Fitting a minibinder to a RelE/StbE family toxin

The surface the binder covers is the N-terminal strand of the target and the pair of helices that follow, where hydrophobic side chains lie among charged ones. The target is a RelE/StbE family mRNA interferase toxin from a gammaproteobacterial type II toxin-antitoxin system. All structures here are modelled, so every effect on binding is a prediction rather than a measurement.

Target: MRVRWLALALRDLEGITDYIAQDSPGAALRMADRIELCVQGLERHPEQGRAGRVSSTRELVVTSTPYLVVYRLNTQSVDILRVLHGAQQWPPGGS

Starting binder, 88 residues: MVLYPKNFEFKFKNGITGIIKIRVYDGFIEAKIEVRRGDKVLYKRPKRIEWDDYDEEEKEEILEIFVRRLIRRVILLGKAFEKLLEKQ

Predicted structure:
């Protein structure tokens, strides 16, 4: 199945990368690459994540990191909706 | 047809240069990232996003974010290589 990054997920990854880069540019690049590689694995194994907190979504923990990928399975694609730190509120509820 | 032919160049310390070449086509975006020191290639990677099944409204935002991420990546690569060379 083809992996398709939606805009919010790309913005999430951008924010993660920028946050880490404040301390280490090399660490930021390695983290971004790890997240992208983990997501790429969904092409062959789209079902590997768990049932998500939001209906019709799944969640994949990025191995050995505090990050979580929220995604949706469609007929022809895996849509990457968000990339979140495990401590972040999801779904957003205002409080 | 090439819809968004853009090239970017970045200068860093120690003769390190970052280069991005972006070409936008009807169904996909291609980019090439390269970091060099003089004639020596330190990093080179093609990037491609298929986007033929995105809504037209999404395509403009996806392109903007994709370009911004490529620029950020080249800046971080350049800084990482500066740091490695300073240890030598």
């Amino acid at each position: 199945m083809r992996v398709r990054w939606l805009a919010l997920a790309l913005r999430d990854l951008e924010g993660i990368t920028d946050y880490i880069a404040q301390d280490s540019p090399g660490a930021a690049l390695r983290m971004a690459d790890r997240i992208e590689l983990c997501v790429q694995g969904l092409e062959r194994h789209p079902e590997q994540g768990r049932a998500g907190r939001v209906s019709s979504t799944r969640e994949l923990v990025v191995t050995s990191t505090p990050y979580l990928v929220v995604y949706r399975l469609n007929t022809q694609s895996v849509d990457i909706l968000r990339v979140l730190h495990g401590a972040q509120q999801w779904p957003p509820g205002g409080s | 047809m090439v819809l968004y032919p853009k090239n970017f160049e970045f200068k860093f310390k120690n003769g390190i240069t970052g280069i991005i070449k972006i070409r936008v086509y009807d169904g996909f975006i291609e980019a090439k990232i390269e970091v060099r020191r003089g004639d020596k290639v330190l990093y080179k990677r093609p990037k491609r996003i298929e986007w033929d099944d995105y809504d037209e409204e999404e395509k403009e935002e996806i392109l903007e974010i994709f370009v911004r991420r490529l620029i950020r990546r080249v800046i971080l690569l350049g800084k990482a290589f500066e740091k490695l060379l300073e240890k030598q």

Each step mutates the working design, the best binder so far, and is compared with it. Target residues are labelled as such; all others are the binder's.

Q: Step 1 is Tyr54→Phe. This loop tyrosine rests on target Arg4 and Trp5 and hydrogen-bonds to the latter's backbone. Does the mutation tend to improve or spoil predicted binding?

A: It improves it greatly and joins the working design. Phe54 gives up the hydrogen bond but extends its packing to target Leu6, while Glu58 gains a hydrogen bond to the backbone of target Ala7. Without its hydroxyl, the ring probably settles better against this partly hydrophobic patch.

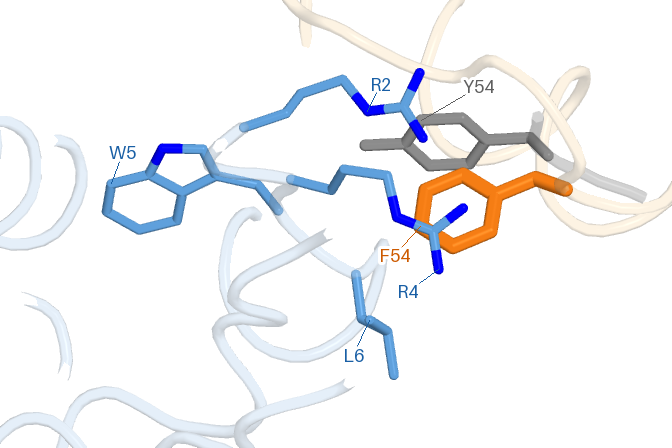
Tyr54→Phe beside target Arg4, Trp5 and Leu6, with the old side chain gray, the new one orange and target residues blue. Here and below, any dashes link polar atoms that lie close in one sampled model; the text goes by what most predictions agree on, which may be fewer bonds.

Q: Step 2 is Arg68→Asn. The helix arginine forms a salt bridge with target Glu14 but lies near the like-charged target Arg11. Should this mutation be prioritized?

A: No, predicted binding falls sharply. Asn68 only grazes target Glu14, which pairs with Arg72 instead. The original bridge appears to be worth more than relief from the repulsion.

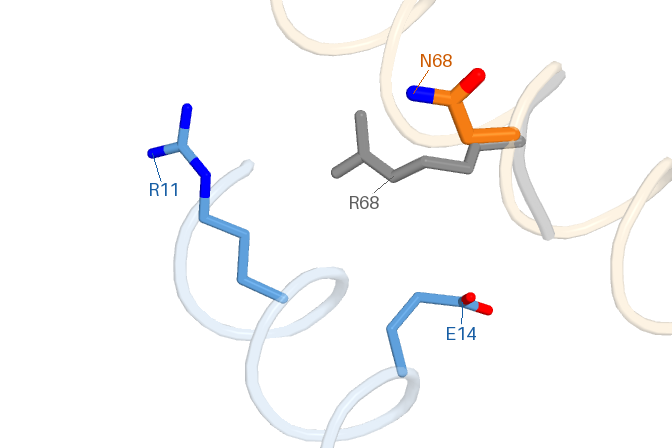
Arg68→Asn with target Arg11 and Glu14.

Q: Step 3 combines Lys47→Leu, Glu50→Gln and Arg72→Tyr. Strand residue Lys47 pairs with target Glu36, its neighbour Glu50 leans on target Arg2, and helix residue Arg72 pairs with target Asp18. Is this variant predicted to bind less well than the working design?

A: Yes, far less well. Leu47 and Gln50 hardly reach the target, though Tyr72 meets target Thr17 and hydrogen-bonds to target Asp18. Removing complementary charges may hurt, but no single mutation can be blamed.

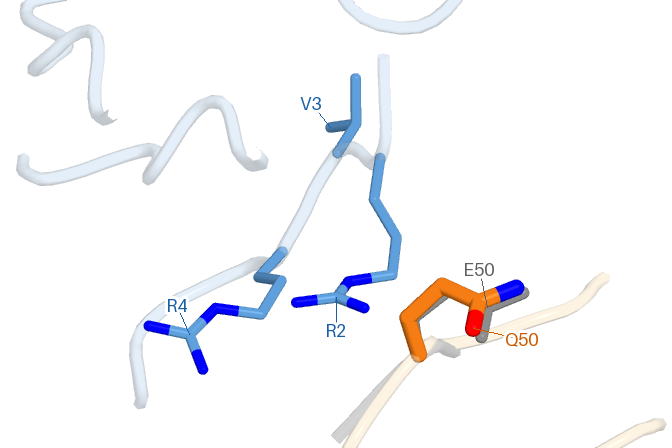
Glu50→Gln with target Arg2, Val3 and Arg4.

Q: Step 4 makes Glu58→Asp, Ile65→Phe and Arg73→Lys in the helix. Glu58 bonds to the backbone of target Ala7, Ile65 sits against target Ala7, Leu10 and Arg11, and Arg73 contacts target Leu29 and Asp33. Is the predicted effect on affinity positive, negative or null?

A: Strongly negative. No reliable bound arrangement emerges, so there are no new contacts to read. A shortened acid or an oversized ring could be responsible.

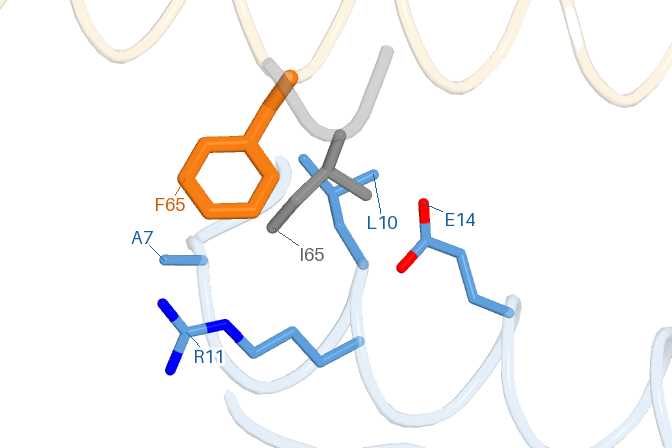
Ile65→Phe with target Ala7, Leu10 and Arg11.

Q: Step 5 is Glu58→Asn, at the residue that hydrogen-bonds to the backbone of target Ala7. Does it improve predicted binding, or is it a liability?

A: It is a serious liability, and the binder again cannot be placed with confidence. Asparagine may be too short to accept that hydrogen bond, a limit aspartate would share.

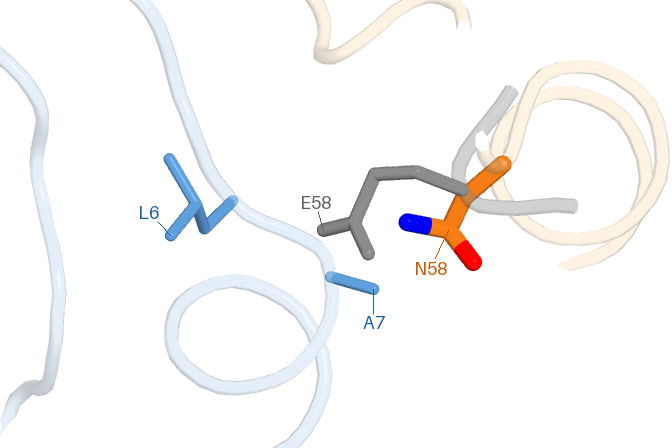
Glu58→Asn with target Leu6 and Ala7.

Q: Step 6 makes Glu61→Met, Arg69→Ala and Arg73→Gln. These helix residues form salt bridges with target Arg11, Glu36 and Asp33, respectively. Does the set tend to improve or spoil modelled binding?

A: It spoils it badly. Met61 still touches target Ala7 and Gln73 target Leu29, but Ala69 has no lasting contact. The lost bridges are a likely cause, though their individual shares are unknown.

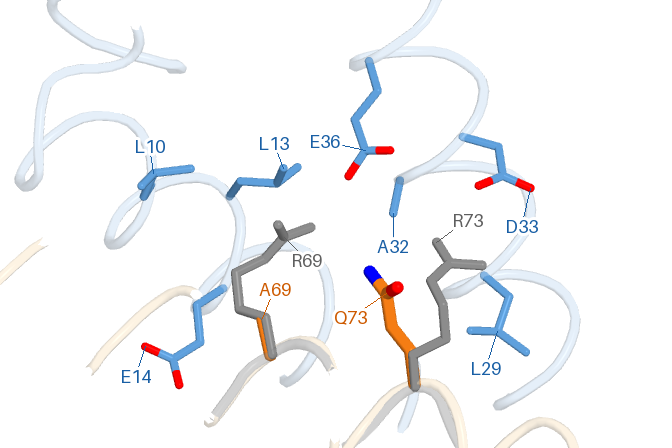
Arg69→Ala and Arg73→Gln with target Leu13, Glu14, Leu29, Asp33 and Glu36.

Q: Step 7 combines Ile65→Asn, Arg69→Val and Arg73→Ser. Ile65 covers target Ala7, Leu10 and Arg11, while the arginines pair with target Glu36 and Asp33. Does this variant deserve priority?

A: No, expected binding drops steeply. Asn65 puts a polar group against target Ala7 and Leu10, Val69 reaches only target Leu10, and Ser73 just brushes target Leu29. Poorer hydrophobic packing and missing charge pairs may both contribute.

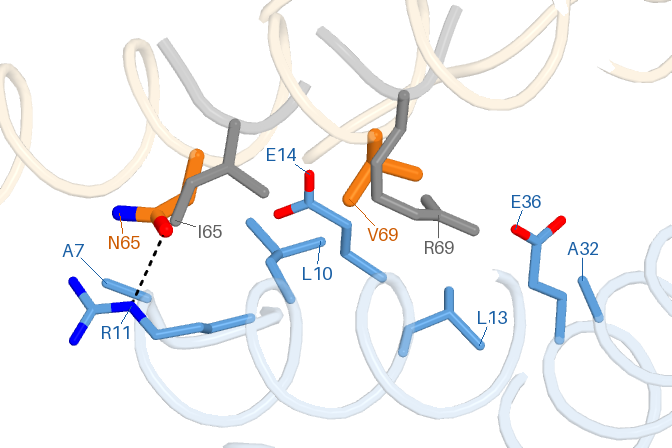
Ile65→Asn and Arg69→Val with target Ala7, Leu10, Arg11 and Glu36.

Q: Step 8 makes Arg23→Glu and Lys44→Arg in the strands and Ala80→Val in the helix. None of the old residues touches the target consistently. Is the variant predicted to bind less well than the working design?

A: No, it binds better in the model, and all three mutations are carried forward. Val80 and the neighbouring Lys79 now rest on target Pro25, while Glu23 and Arg44 stay out of contact. Added hydrophobic packing is a plausible reason, but valine is not tested alone.

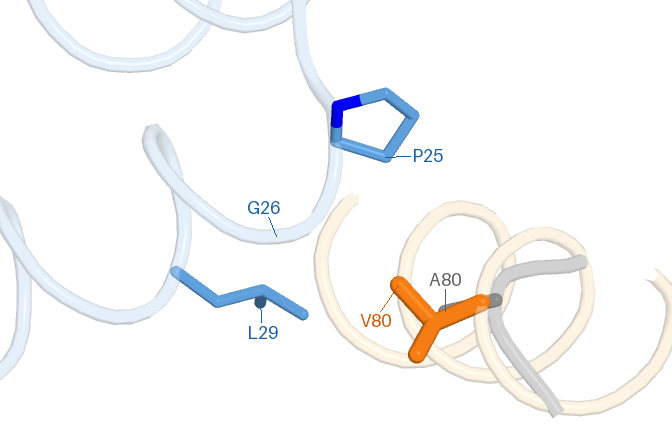
Ala80→Val with target Pro25, Gly26 and Leu29.

Q: Step 9 combines Glu50→Asn, Glu58→Tyr and Lys87→Ala. Glu50 leans on target Arg2, Glu58 bonds to the backbone of target Ala7, and Lys87, in the tail, has no regular partner. Is the computed effect on affinity positive, negative or null?

A: Essentially null, so the working design stands. Asn50 adds a hydrogen bond to the backbone of target Val3, and Tyr58 preserves the one to target Ala7. This suggests that reach matters more than charge at position 58, though the accompanying mutations could mask a cost.

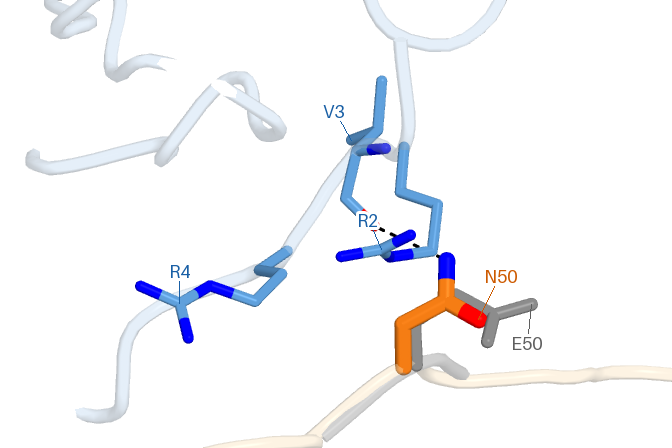
Glu50→Asn with target Arg2, Val3 and Arg4.

Q: Step 10 is Arg72→Glu, reversing the charge of the helix residue paired with target Asp18. Is it predicted to improve binding, or to be a liability?

A: Neither, and it is not kept. Glu72 rests on target Thr17 and sits near the like-charged target Asp18. The old bridge probably contributes little, perhaps because water screens it.

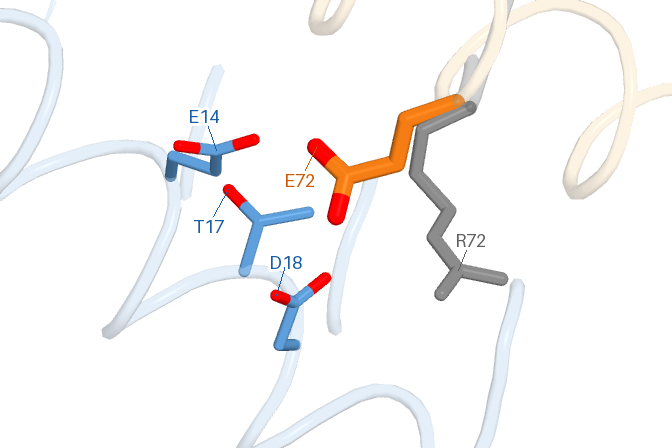
Arg72→Glu with target Thr17 and Asp18.

Q: Step 11 is Arg73→Lys. The arginine lies across target Leu29 and pairs with target Asp33. Does the swap tend to improve or spoil predicted binding?

A: It seems to do neither, and arginine stays. Lysine keeps both contacts, so either long, positive side chain apparently serves. This points suspicion in step 4 toward the other mutations.

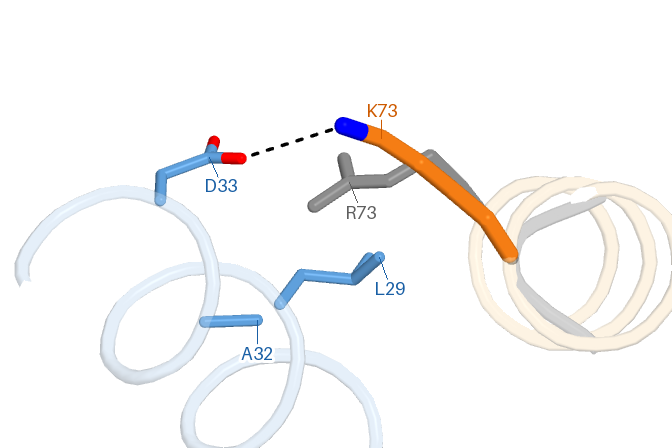
Arg73→Lys with target Leu29 and Asp33.

Q: Step 12 is Phe54→Glu, replacing the loop ring that lies against target Arg4, Trp5 and Leu6. Should it be prioritized?

A: No, modelled binding falls heavily. Glu54 holds no contact, Ile49 leaves target Trp5, and Asp52 loses its backbone hydrogen bond to target Arg4. Despite the nearby arginine, the site seems to need a hydrophobic ring, which may also steady the surrounding loop.

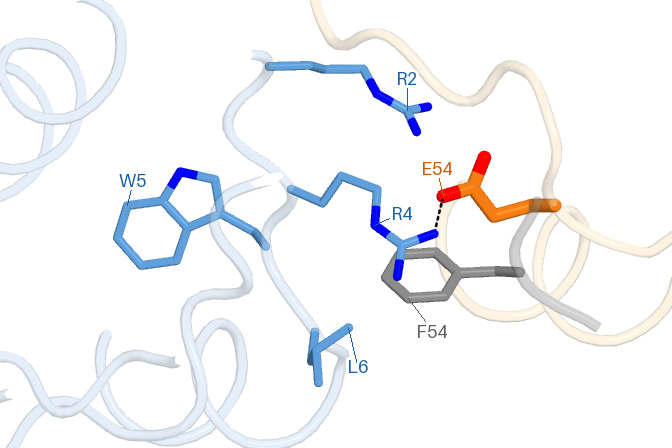
Phe54→Glu with target Arg4, Trp5 and Leu6.

Q: Step 13 is Arg68→Gln, at the helix residue bridged to target Glu14 and close to target Arg11. Is this variant expected to bind less well than the working design?

A: Yes, less well. Gln68 only skims those residues, and Arg69 takes up a bridge to target Glu14. As with asparagine, a neutral amide appears unable to replace the positive charge, even when a neighbour fills in.

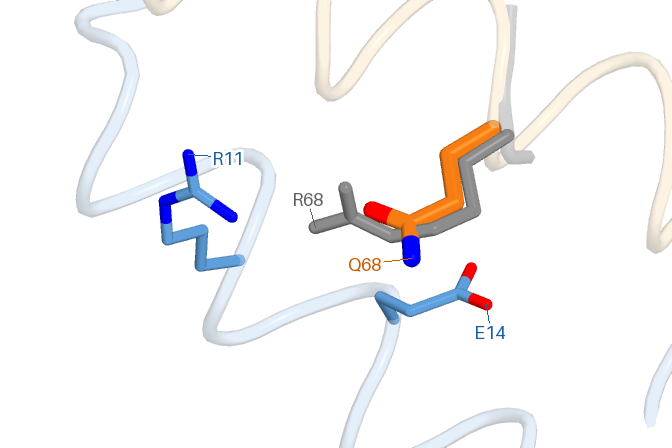
Arg68→Gln with target Arg11 and Glu14.

Q: Step 14 makes Asp52→Tyr, Asp53→Tyr and Lys79→Gln. In the loop, Asp52 has a backbone hydrogen bond to target Arg4, which Asp53 grazes; in the helix, Lys79 touches target Pro25. Is the predicted effect positive, negative or null?

A: Negative. Gln79 keeps its contact and Tyr53 engages target Arg4 and Trp5, but Tyr52 loses the hydrogen bond and Phe54 slips off target Arg4. The added rings may disturb the loop's fit, though neither is tested separately.

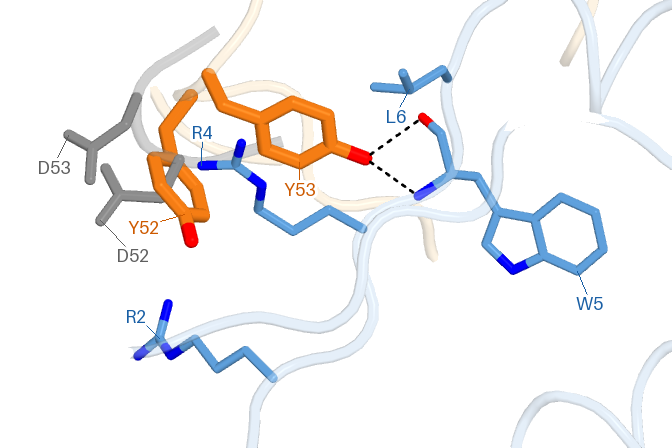
Asp52→Tyr and Asp53→Tyr with target Arg2, Arg4 and Trp5.

Q: Step 15 makes Glu58→Arg, Arg68→Gln and Leu76→Pro in the helix. Glu58 bonds to target Ala7, Arg68 pairs with target Glu14, and Leu76 nestles among target Ala21, Pro25 and Leu29. Does the set improve computed binding, or is it a liability?

A: It is a major liability, and the binder docks differently. Arg58 has no stable partner, Gln68 drifts toward the target's strand, and Pro76 meets target Leu13, Thr17 and Ala32. Proline tends to break helices and arginine's side chain cannot accept the hydrogen bond, so either could compound the cost seen with Gln68 alone.

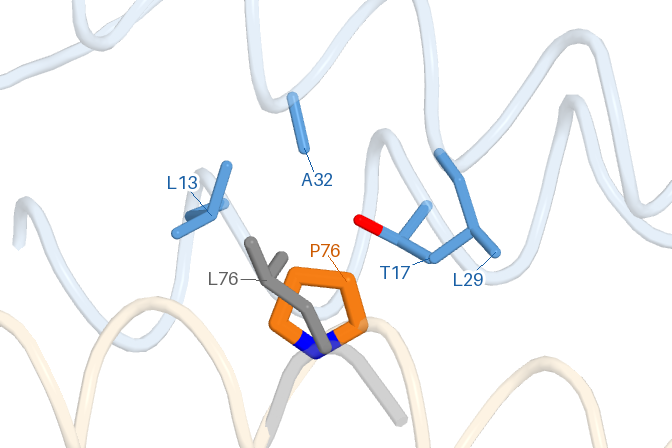
Leu76→Pro with target Leu13, Thr17, Leu29 and Ala32, the old binder overlaid on the new pose.

Q: Step 16 is Asp53→Asn, at a loop residue that only brushes target Arg4. Does it tend to improve or spoil predicted binding?

A: It seems to do neither and is not adopted. Asn53 makes the same glancing contact, so this charge probably matters little.

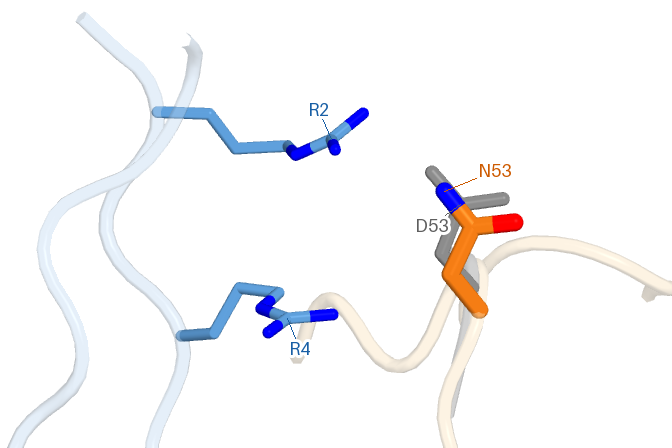
Asp53→Asn with target Arg2 and Arg4.

The best design overall comes from step 8 and carries Arg23→Glu, Lys44→Arg, Tyr54→Phe and Ala80→Val. Its interface is modelled with confidence, and it is predicted to bind far better than the starting binder.

Final binder: MVLYPKNFEFKFKNGITGIIKIEVYDGFIEAKIEVRRGDKVLYRRPKRIEWDDFDEEEKEEILEIFVRRLIRRVILLGKVFEKLLEKQ

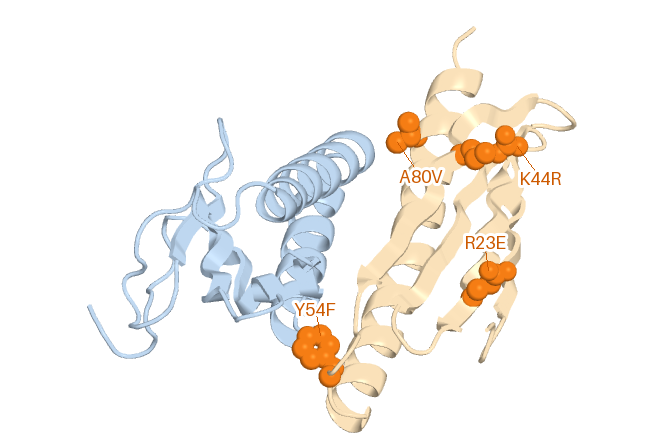
The final complex, with the target pale blue, the binder pale orange and side chains that differ from the start as orange spheres.

For this target, the predictions most clearly favor a hydrophobic ring at binder position 54, against target Arg4, Trp5 and Leu6; arginine at 68, facing target Glu14; and a long hydrogen-bond acceptor at 58, reaching the backbone of target Ala7.

With less certainty, since the evidence comes from combined mutations, they favor aliphatic side chains at 65 over target Leu10 and at 76 and 80 around target Pro25. They likewise favor keeping the charges at 47, 61, 69 and 73 that complement target Glu36, Arg11 and Asp33, with lysine as acceptable as arginine at 73. The charges at 53 and 72 appear dispensable.

The predictions argue against glutamate at 54, asparagine at 58 and neutral amides at 68. More tentatively, they discourage crowding the loop at 52 and 53 with rings, removing several salt bridges together, and placing proline in the binding helix.